# Side-chain changes in a minibinder against an IS630 family transposase

The target is a bacterial IS630 family transposase, or possibly one domain of it.

Target sequence: MARSPNYKRRCTHPRACRRSAEPSRSSASGLKKTVRASEHDRADIALARIAWHAAAPGLDPTRLVFLDESGVRTDLVRRYGRGLYGARVTDHAPDGRWHTTTFLAALRVTGLTAPAVFDGPIDGVSFLAYIEQVLVPTLAAGDILIMDNLSCHKSPAVRRAIEDVGATLWFLPKYSPDLNPIEHAFAKLKAILRKARCRTREVLWTTIGACLPRFEPAECRNYFQHCGYSAAMGL

Starting minibinder sequence: DDANDDYINLIQKVDGIVITARLRIRQNGTILVRMRSMNPDGEVVAASEFTVDRSSRYRIEGREFIMGNYAWDYRTARLRRLD

Backbone model:
């Protein structure tokens, strides 16, 4: 039986719901609308998002540090065929398994920082080690570190490690990947990796590393602007 | 011995070279650091290892990865001990 490396160790919460359906809202004209089943329609989430949008313009964008992880895999393409005009292509997965990597990074207006790769899914012990050994050395007093609002990120040890260097830990509103500019960086990275068709973990990691300079300050400022942060206003 | 160790792979690109720093956090209170440089095909072209105390934190100064009493030059792949 094949072991699949594709399951995530994010406390069994699938990221599949990170792009919530756009909710229908009651109009100011008093007409009732059907409320769609959407996490953004919950009163507690809607209030947290309103508070976030009110606070974000006052933040110094050079102090904002958005942390997230993304799963990426080797491209195991299986092809059969032989033509008169082409070479026979027989390509099998090297060992019948995907090789999954967790890419973890932070995003500033100037680019990606603290980039790391893990073989397979990350767990809470490895996440704390990443915070302490890779991320914290890149932080300065006054930085605001922002993560997804996930219970697996909320250990007291993670908070202590961040606060000990004078940084502040904030969590995004639940179900709000649209407020995390690093998602745009991950989308670009995944597009590059699809084109590269990395067959092995070693090539996958090398390609990730080679991509890091492609996240230039102008583009990262655009990611911030798309999510409502003032870095995009040309500072 | 490896079953309970944490592995973290810092990845960087410096002067056109892809570098990894694997931090193997050991139960004896040390970190085994493996520095590797790689060509575009993912082949390791240089490597060094050293051990630091778990309380050590890395920094990057110019073209050097510095941690504990060690500095590793990204371009030459030379490891030197600090005072």
């Amino acid at each position: 039986m094949a072991r699949s490396p594709n399951y995530k160790r994010r406390c069994t919460h699938p990221r599949a719901c990170r792009r919530s359906a756009e909710p229908s809202r009651s109009s100011a004209s008093g007409l009732k609308k059907t409320v769609r089943a959407s996490e953004h329609d919950r009163a507690d989430i809607a209030l947290a998002r309103i508070a976030w949008h009110a606070a974000a313009p006052g933040l110094d964008p050079t102090r904002l540090v958005f942390l997230d992880e993304s799963g990426v895999r080797t491209d195991l393409v299986r092809r059969y065929g032989r033509g008169l005009y082409g070479a026979r292509v027989t390509d099998h997965a090297p060992d019948g398994r995907w090789h999954t990597t967790t890419f973890l990074a932070a995003l500033r207006v100037t680019g990606l920082t603290a980039p790391a790769v893990f073989d397979g899914p990350i767990d809470g012990v490895s996440f704390l080690a990443y915070i302490e050994q890779v991320l914290v050395p890149t932080l300065a007093a006054g930085d605001i570190l922002i993560m997804d609002n996930l219970s697996c990120h909320k250990s007291p040890a993670v908070r202590r490690a961040i606060e000990d260097v004078g940084a502040t830990l904030w969590f995004l509103p639940k179900y709000s990947p649209d407020l995390n500019p690093i998602e745009h960086a991950f989308a670009k990275l995944k597009a590059i990796l699809r084109k590269a068709r990395c067959r092995t973990r070693e090539v996958l990691w090398t390609t990730i590393g080679a991509c890091l300079p492609r996240f230039e300050p102008a583009e990262c400022r655009n990611y911030f602007q798309h999510c409502g942060y003032s870095a995009a206003m040309g500072l | 011995d490896d079953a309970n160790d944490d592995y973290i792979n810092l990845i960087q690109k410096v002067d056109g070279i892809v570098i990894t720093a694997r931090l193997r956090i050991r139960q004896n209170g040390t970190i085994l650091v493996r520095m590797r440089s790689m060509n575009p095909d993912g082949e390791v072209v240089a490597a060094s290892e050293f051990t630091v105390d778990r309380s050590s934190r890395y920094r990057i100064e110019g073209r050097e990865f510095i941690m504990g009493n060690y500095a590793w030059d990204y371009r030459t792949a030379r490891l030197r001990r600090l005072d």

All structures and binding effects described here are predicted by computation, not measured in experiments.

## 1. Ile11→Thr, Asp41→Ala

This design leaves predicted binding essentially unchanged, and the starting sequence remains the running best. Ile11, in the binder's first strand, makes a backbone hydrogen bond with target Pro115 and packs against Pro115, Ala116, Trp205 and Gly209. Threonine instead hydrogen-bonds to the backbone of target Trp205 and Gly209 and packs on Val117, Ile208 and Gly209, which may offset the losses. Binder Asp41 only grazes the target, and alanine has no stable contact.

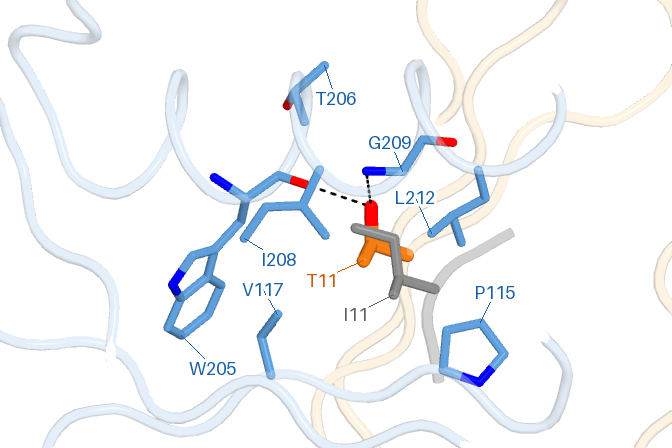
Ile11→Thr, with the old side chain gray, the new one orange and target residues, including Pro115, Trp205 and Gly209, blue. Dashes in these pictures mark polar contacts in a single prediction; some don't hold up in repeat predictions, and the text doesn't count them.

## 2. Ile8→Met, Met38→Arg, Arg57→Lys, Tyr58→Asp

Predicted binding is sharply reduced, and the binder cannot be placed reliably. In the running best, Ile8 lies against target Ala116, Phe118, Tyr130 and Val134, while loop residue Tyr58 packs on Gln133, Val134 and Pro137. Flexible methionine and charged aspartate may suit these largely nonpolar sites poorly. The changes at binder 38 and 57, which have lighter contacts, could also contribute.

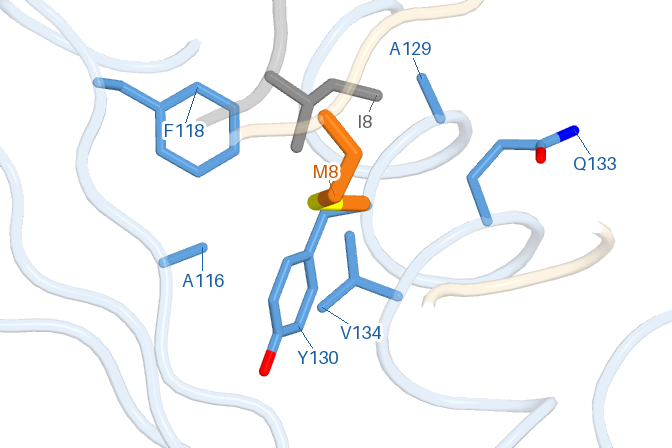
Ile8→Met, laid onto the earlier pose, near target Ala116, Phe118, Tyr130 and Val134.

## 3. Tyr7→Gln, Leu10→Glu, Ile11→Glu, Arg57→Gln

The design scores far below the running best and yields no dependable model of the complex. Binder Leu10 normally rests on target Val134, and Ile11 reaches Trp205. Burying carboxylates against such nonpolar groups is costly, a plausible explanation, although the glutamines at 7 and 57 are not tested separately.

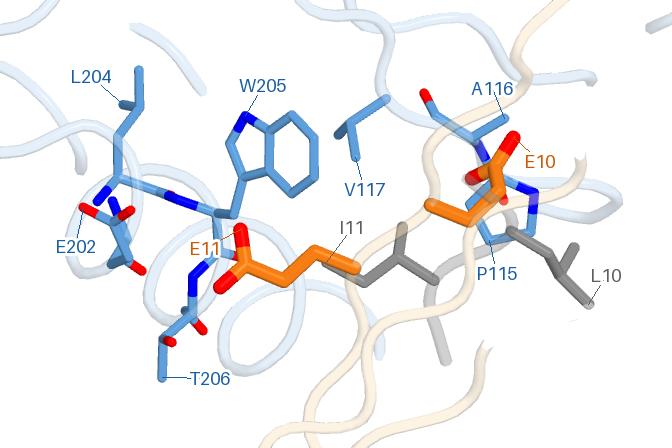
Leu10→Glu and Ile11→Glu, laid onto the earlier pose, near target Pro115, Val117 and Trp205.

## 4. Lys13→Asn, Tyr58→Trp

Together these changes are predicted to improve binding, and the design becomes the running best. Binder Lys13 packs on target Gly209, Ala210 and Pro213, whereas the shorter asparagine hydrogen-bonds to the Gly209 backbone and packs on Leu212 and Pro213. Tryptophan at binder 58 keeps tyrosine's hydrogen bond to the target Val134 backbone, adds one to the Gln133 backbone and covers Pro137 and Thr138. Both new side chains combine packing with backbone recognition, so either may account for the gain.

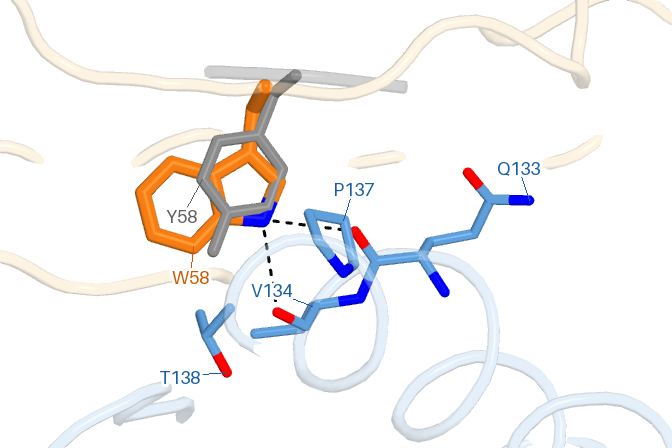
Tyr58→Trp beside target Gln133, Val134, Pro137 and Thr138.

## 5. Asp6→Ile, Thr20→Val, Arg36→Leu, Ala46→Gly

Predicted binding is improved, and all four changes carry forward into the new running best. Binder Asp6 hardly reaches target Val125, but isoleucine packs on both Val125 and Ala129. In the second strand, Thr20 has no stable contact, while valine, with a methyl in place of the hydroxyl, packs on target Trp205. Binder Leu36 only brushes that ring, and position 46 stays off the interface. Added nonpolar contact with the target's helices is a likely cause, even though binder residues 8, 10 and 11 lose some packing.

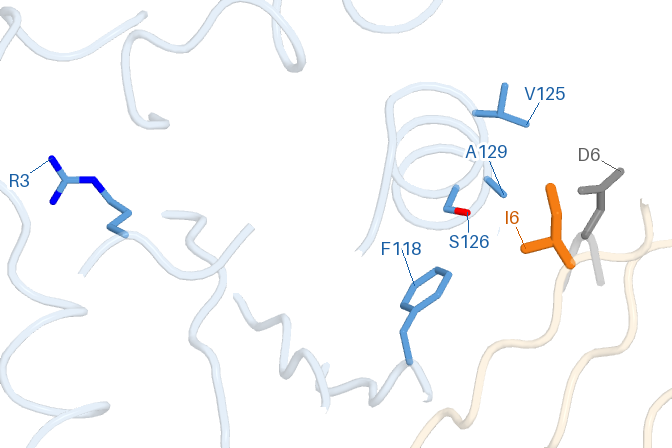
Asp6→Ile near target Val125, Ser126 and Ala129.

## 6. Ile6→Asp, Asn13→Lys, Val20→Thr, Trp58→Tyr

These changes are predicted to impair binding severely. They restore four starting residues, removing the packing on target Val125, Ala129 and Thr138, the contact between binder 20 and target Trp205, and the hydrogen bonds from binder 13 and 58 to the Gly209 and Gln133 backbone. Binder Leu36 and Gly46 remain but do not sustain the gain. The result supports the four replaced residues as a group, without ranking them.

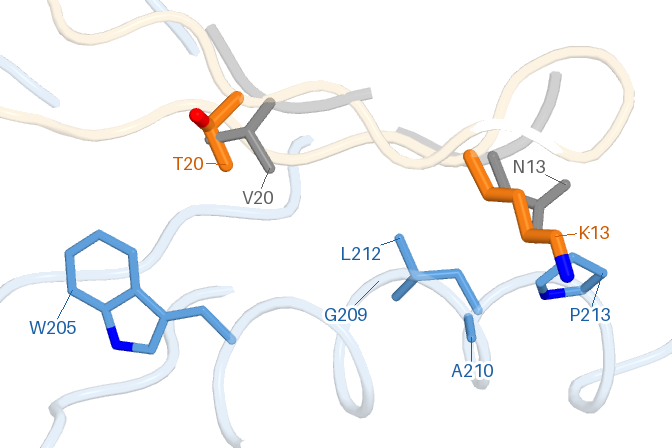
Asn13→Lys and Val20→Thr near target Trp205, Gly209, Leu212 and Pro213.

## 7. Asp2→Glu, Gln12→Met

The design scores level with the running best, which is retained. Binder position 2 makes no lasting contact with either acid, and methionine at 12, like glutamine, only skims target Leu212. Binder Trp58 loses its hydrogen bond to the target Val134 backbone at no evident cost.

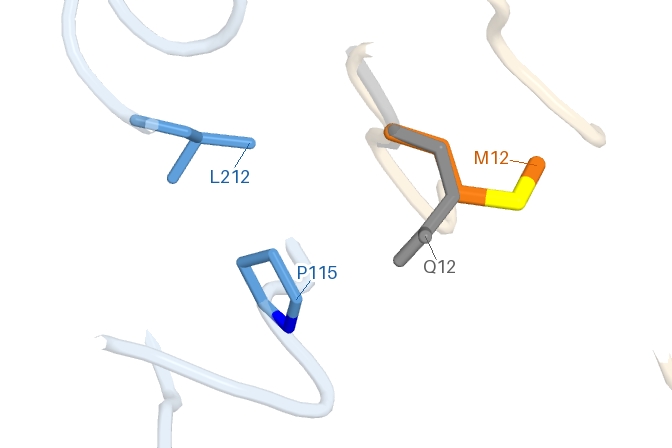
Gln12→Met near target Pro115 and Leu212.

## 8. Arg54→Asn, Met67→Leu

Predicted binding is about the same, so neither change is kept. Binder loop residue Arg54 forms a salt bridge with target Glu132. Asparagine gives this up but preserves the hydrogen bond from its backbone to target Gln133, and binder 67 loses only a marginal contact. The bridge appears dispensable, though a new one between binder Asp53 and target Arg3 may compensate.

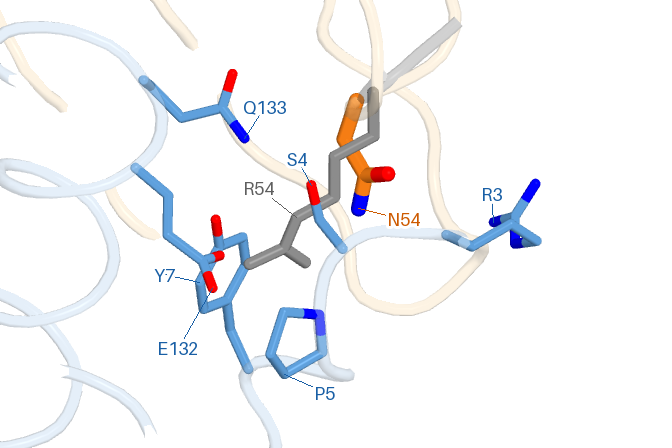
Arg54→Asn near target Glu132, Gln133 and Arg3.

## 9. Ile25→Leu, Arg57→His

No clear effect on binding is predicted, and the running best stands. Leucine at binder 25 keeps the contact with target Gln133 and adds Ala129, while histidine at 57 packs on target Pro137 as arginine does. The salt bridge between binder Arg54 and target Glu132 disappears, again without an apparent penalty.

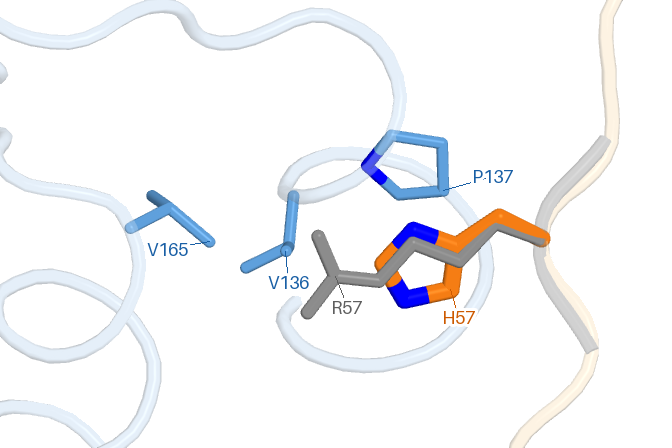
Arg57→His near target Val136, Pro137 and Val165.

## 10. Ile8→Trp, Arg22→Gln, Arg24→Leu, Pro40→Ser

This design scores about as well as the running best and does not replace it. Binder Ile8 packs on target Phe118, Ala129, Tyr130 and Val134. Tryptophan leaves Val134 but spreads to Leu104, Ala116, Val117, Ile122 and Ser126, hydrogen-bonding to the Ser126 backbone. Glutamine at binder 22 removes a positive charge near target Arg201, and positions 24 and 40 have little or no contact. These apparent advantages bring no net gain, perhaps because binder Asn9 loses a hydrogen bond to the target Val117 backbone.

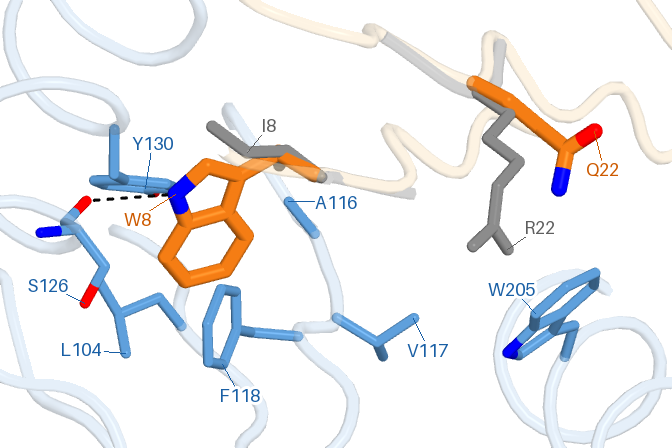
Ile8→Trp and Arg22→Gln near target Leu104, Phe118, Tyr130 and Trp205.

## 11. Arg24→Thr, Asp41→Glu

Predicted binding is unchanged, as is the running best. Neither residue at binder 24 engages the target, and either acid at 41 makes only glancing contact with target Val203, consistent with both positions lying outside the main interface.

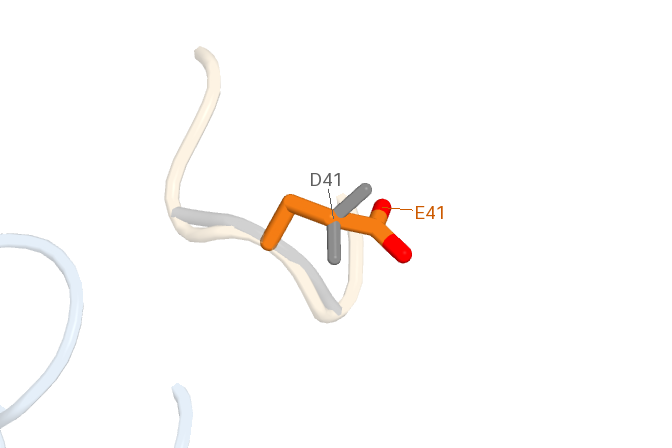
Asp41→Glu, with no target residue close enough to be drawn.

## 12. Gln12→Glu, Arg54→Tyr

The pair is predicted to be neutral for binding and is not carried forward. Glutamate at binder 12 stays at the rim, close to target Ala114, Pro115 and Leu212. Tyrosine at 54 trades the salt bridge with target Glu132 for a hydrogen bond and packing. Arginine, asparagine and tyrosine all keep the backbone hydrogen bond to target Gln133, which may explain the tolerance here.

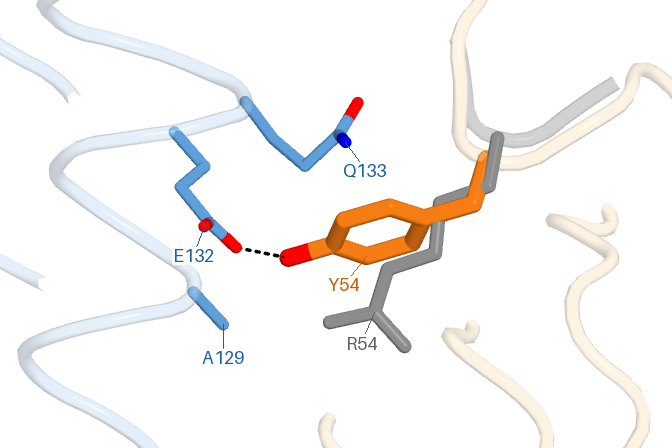
Arg54→Tyr beside target Ala129, Glu132 and Gln133.

## 13. Asn9→Val, Leu36→Arg, Gly42→Gln, Trp58→His

The design scores below the running best. Valine at binder 9 preserves backbone pairing with target Val117 but cannot make asparagine's side-chain hydrogen bond to it. The smaller histidine at 58 still bonds to the target Gln133 backbone, yet loses the Val134 bond and the packing on Pro137 and Thr138. Binder 36 and 42 have only slight contacts to begin with, though Val20 also leaves target Trp205. The losses at 9 and 58 are plausible causes, but neither is isolated.

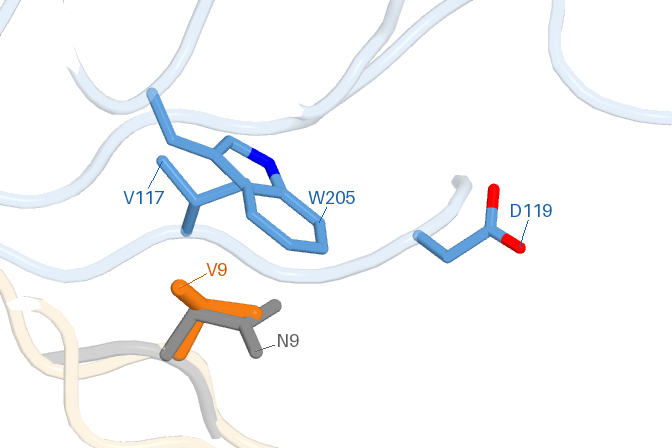
Asn9→Val near target Val117, Asp119 and Trp205.

## 14. Leu10→Phe, Ile11→Asp

A large loss of binding is predicted. In the running best, Leu10 lightly touches the target and Ile11 packs on target Val117, Trp205 and Ile208. Neither replacement holds a contact, and the binder shifts so that its Tyr7, rather than Asn9, pairs with target Val117. As in design 3, an acid at 11 accompanies a steep decline, suggesting that this nonpolar site rejects charge. Both designs also change position 10, however.

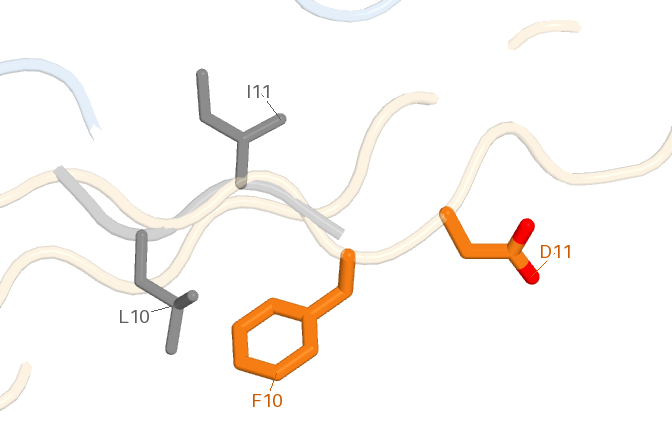
Leu10→Phe and Ile11→Asp, with the old binder laid onto the new pose and no target residue close enough to be drawn.

## 15. Ile11→Val, Gln12→Pro, Leu23→Ile, Arg57→His

Predicted binding is greatly reduced. Valine at binder 11 keeps the backbone bond with target Pro115 but no longer reaches Trp205 or Ile208, and binder Val20 and Met38 also leave Trp205. Proline lacks a backbone NH and may distort the first strand. Binder 23 loses only faint contacts, and His57 is tolerated in design 9, so suspicion falls mainly on positions 11 and 12.

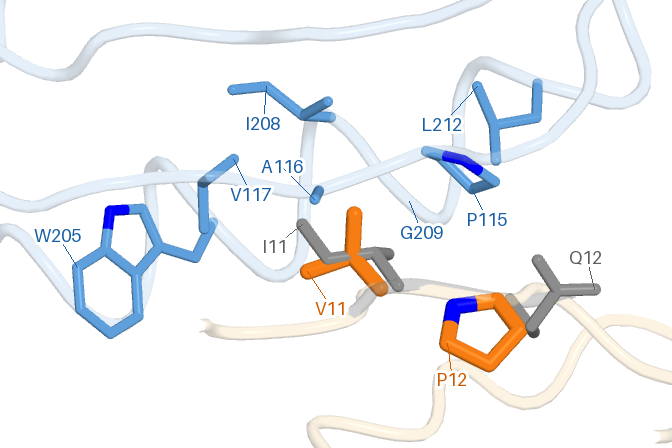
Ile11→Val and Gln12→Pro near target Pro115, Val117, Trp205 and Ile208.

## 16. Ile8→Trp, Asn13→Leu, Ile31→Phe, Arg57→Phe

The design falls far below the running best, with no credible predicted binding arrangement. Leucine cannot reproduce the hydrogen bond from binder Asn13 to target Gly209, and phenylalanines at 31 and 57 may crowd target Gln133 and Pro137. Trp8 is tolerated in design 10, so it is unlikely to be the sole cause, but there are no modelled contacts to settle the question.

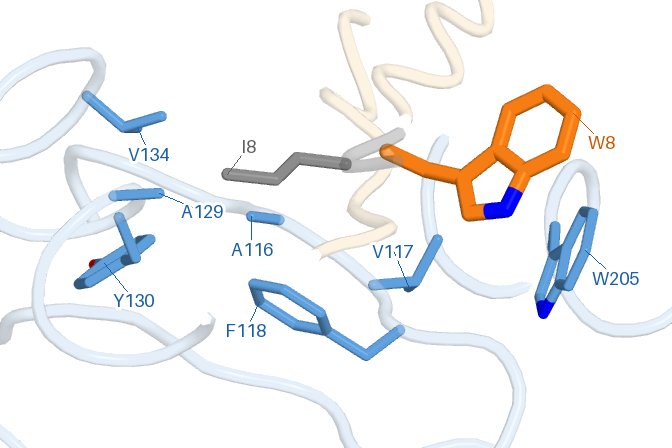
Ile8→Trp, laid onto the earlier pose, near target Phe118, Tyr130 and Val134.

## Best design and target preferences

Design 5 is the best overall, with a confidently modelled interface and predicted binding far better than at the start. It carries Asp6→Ile, Lys13→Asn, Thr20→Val, Arg36→Leu, Ala46→Gly and Tyr58→Trp.

Final sequence: DDANDIYINLIQNVDGIVIVARLRIRQNGTILVRMLSMNPDGEVVGASEFTVDRSSRWRIEGREFIMGNYAWDYRTARLRRLD

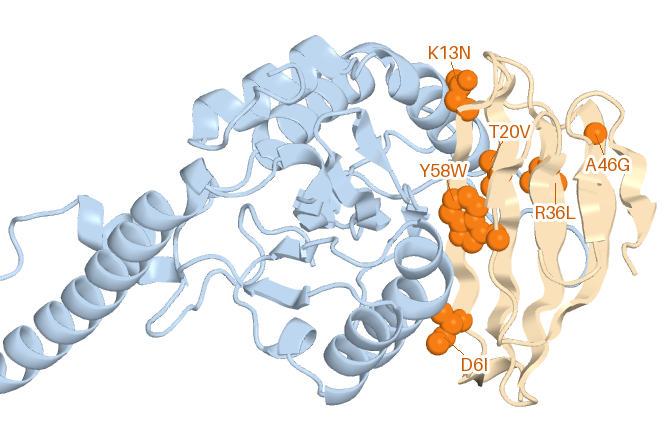
The final complex, with the target pale blue, the binder pale orange and side chains that differ from the start as orange spheres.

The predictions favor a binder whose first strand pairs with target Pro115 and Val117 through positions 11 and 9, with asparagine at 9 adding a side-chain hydrogen bond. Nonpolar residues cover the neighboring target helices: binder Ile6 on Val125 and Ala129, Ile8 against Phe118 and Tyr130, Val18 on Thr206, and Ile11, Val20 and Met38 around Trp205. Binder Asn13 and Trp58 are favored for combining packing with hydrogen bonds to the target backbone, at Gly209 and at Gln133 and Val134 respectively.

Binder positions 2, 24, 41 and 54 accept the substitutions tried, and extra contacts alone do not ensure better predicted binding. On evidence from combined changes, the predictions argue against acids at binder 10 and 11, proline at 12, and replacing Asn13 or shrinking Trp58.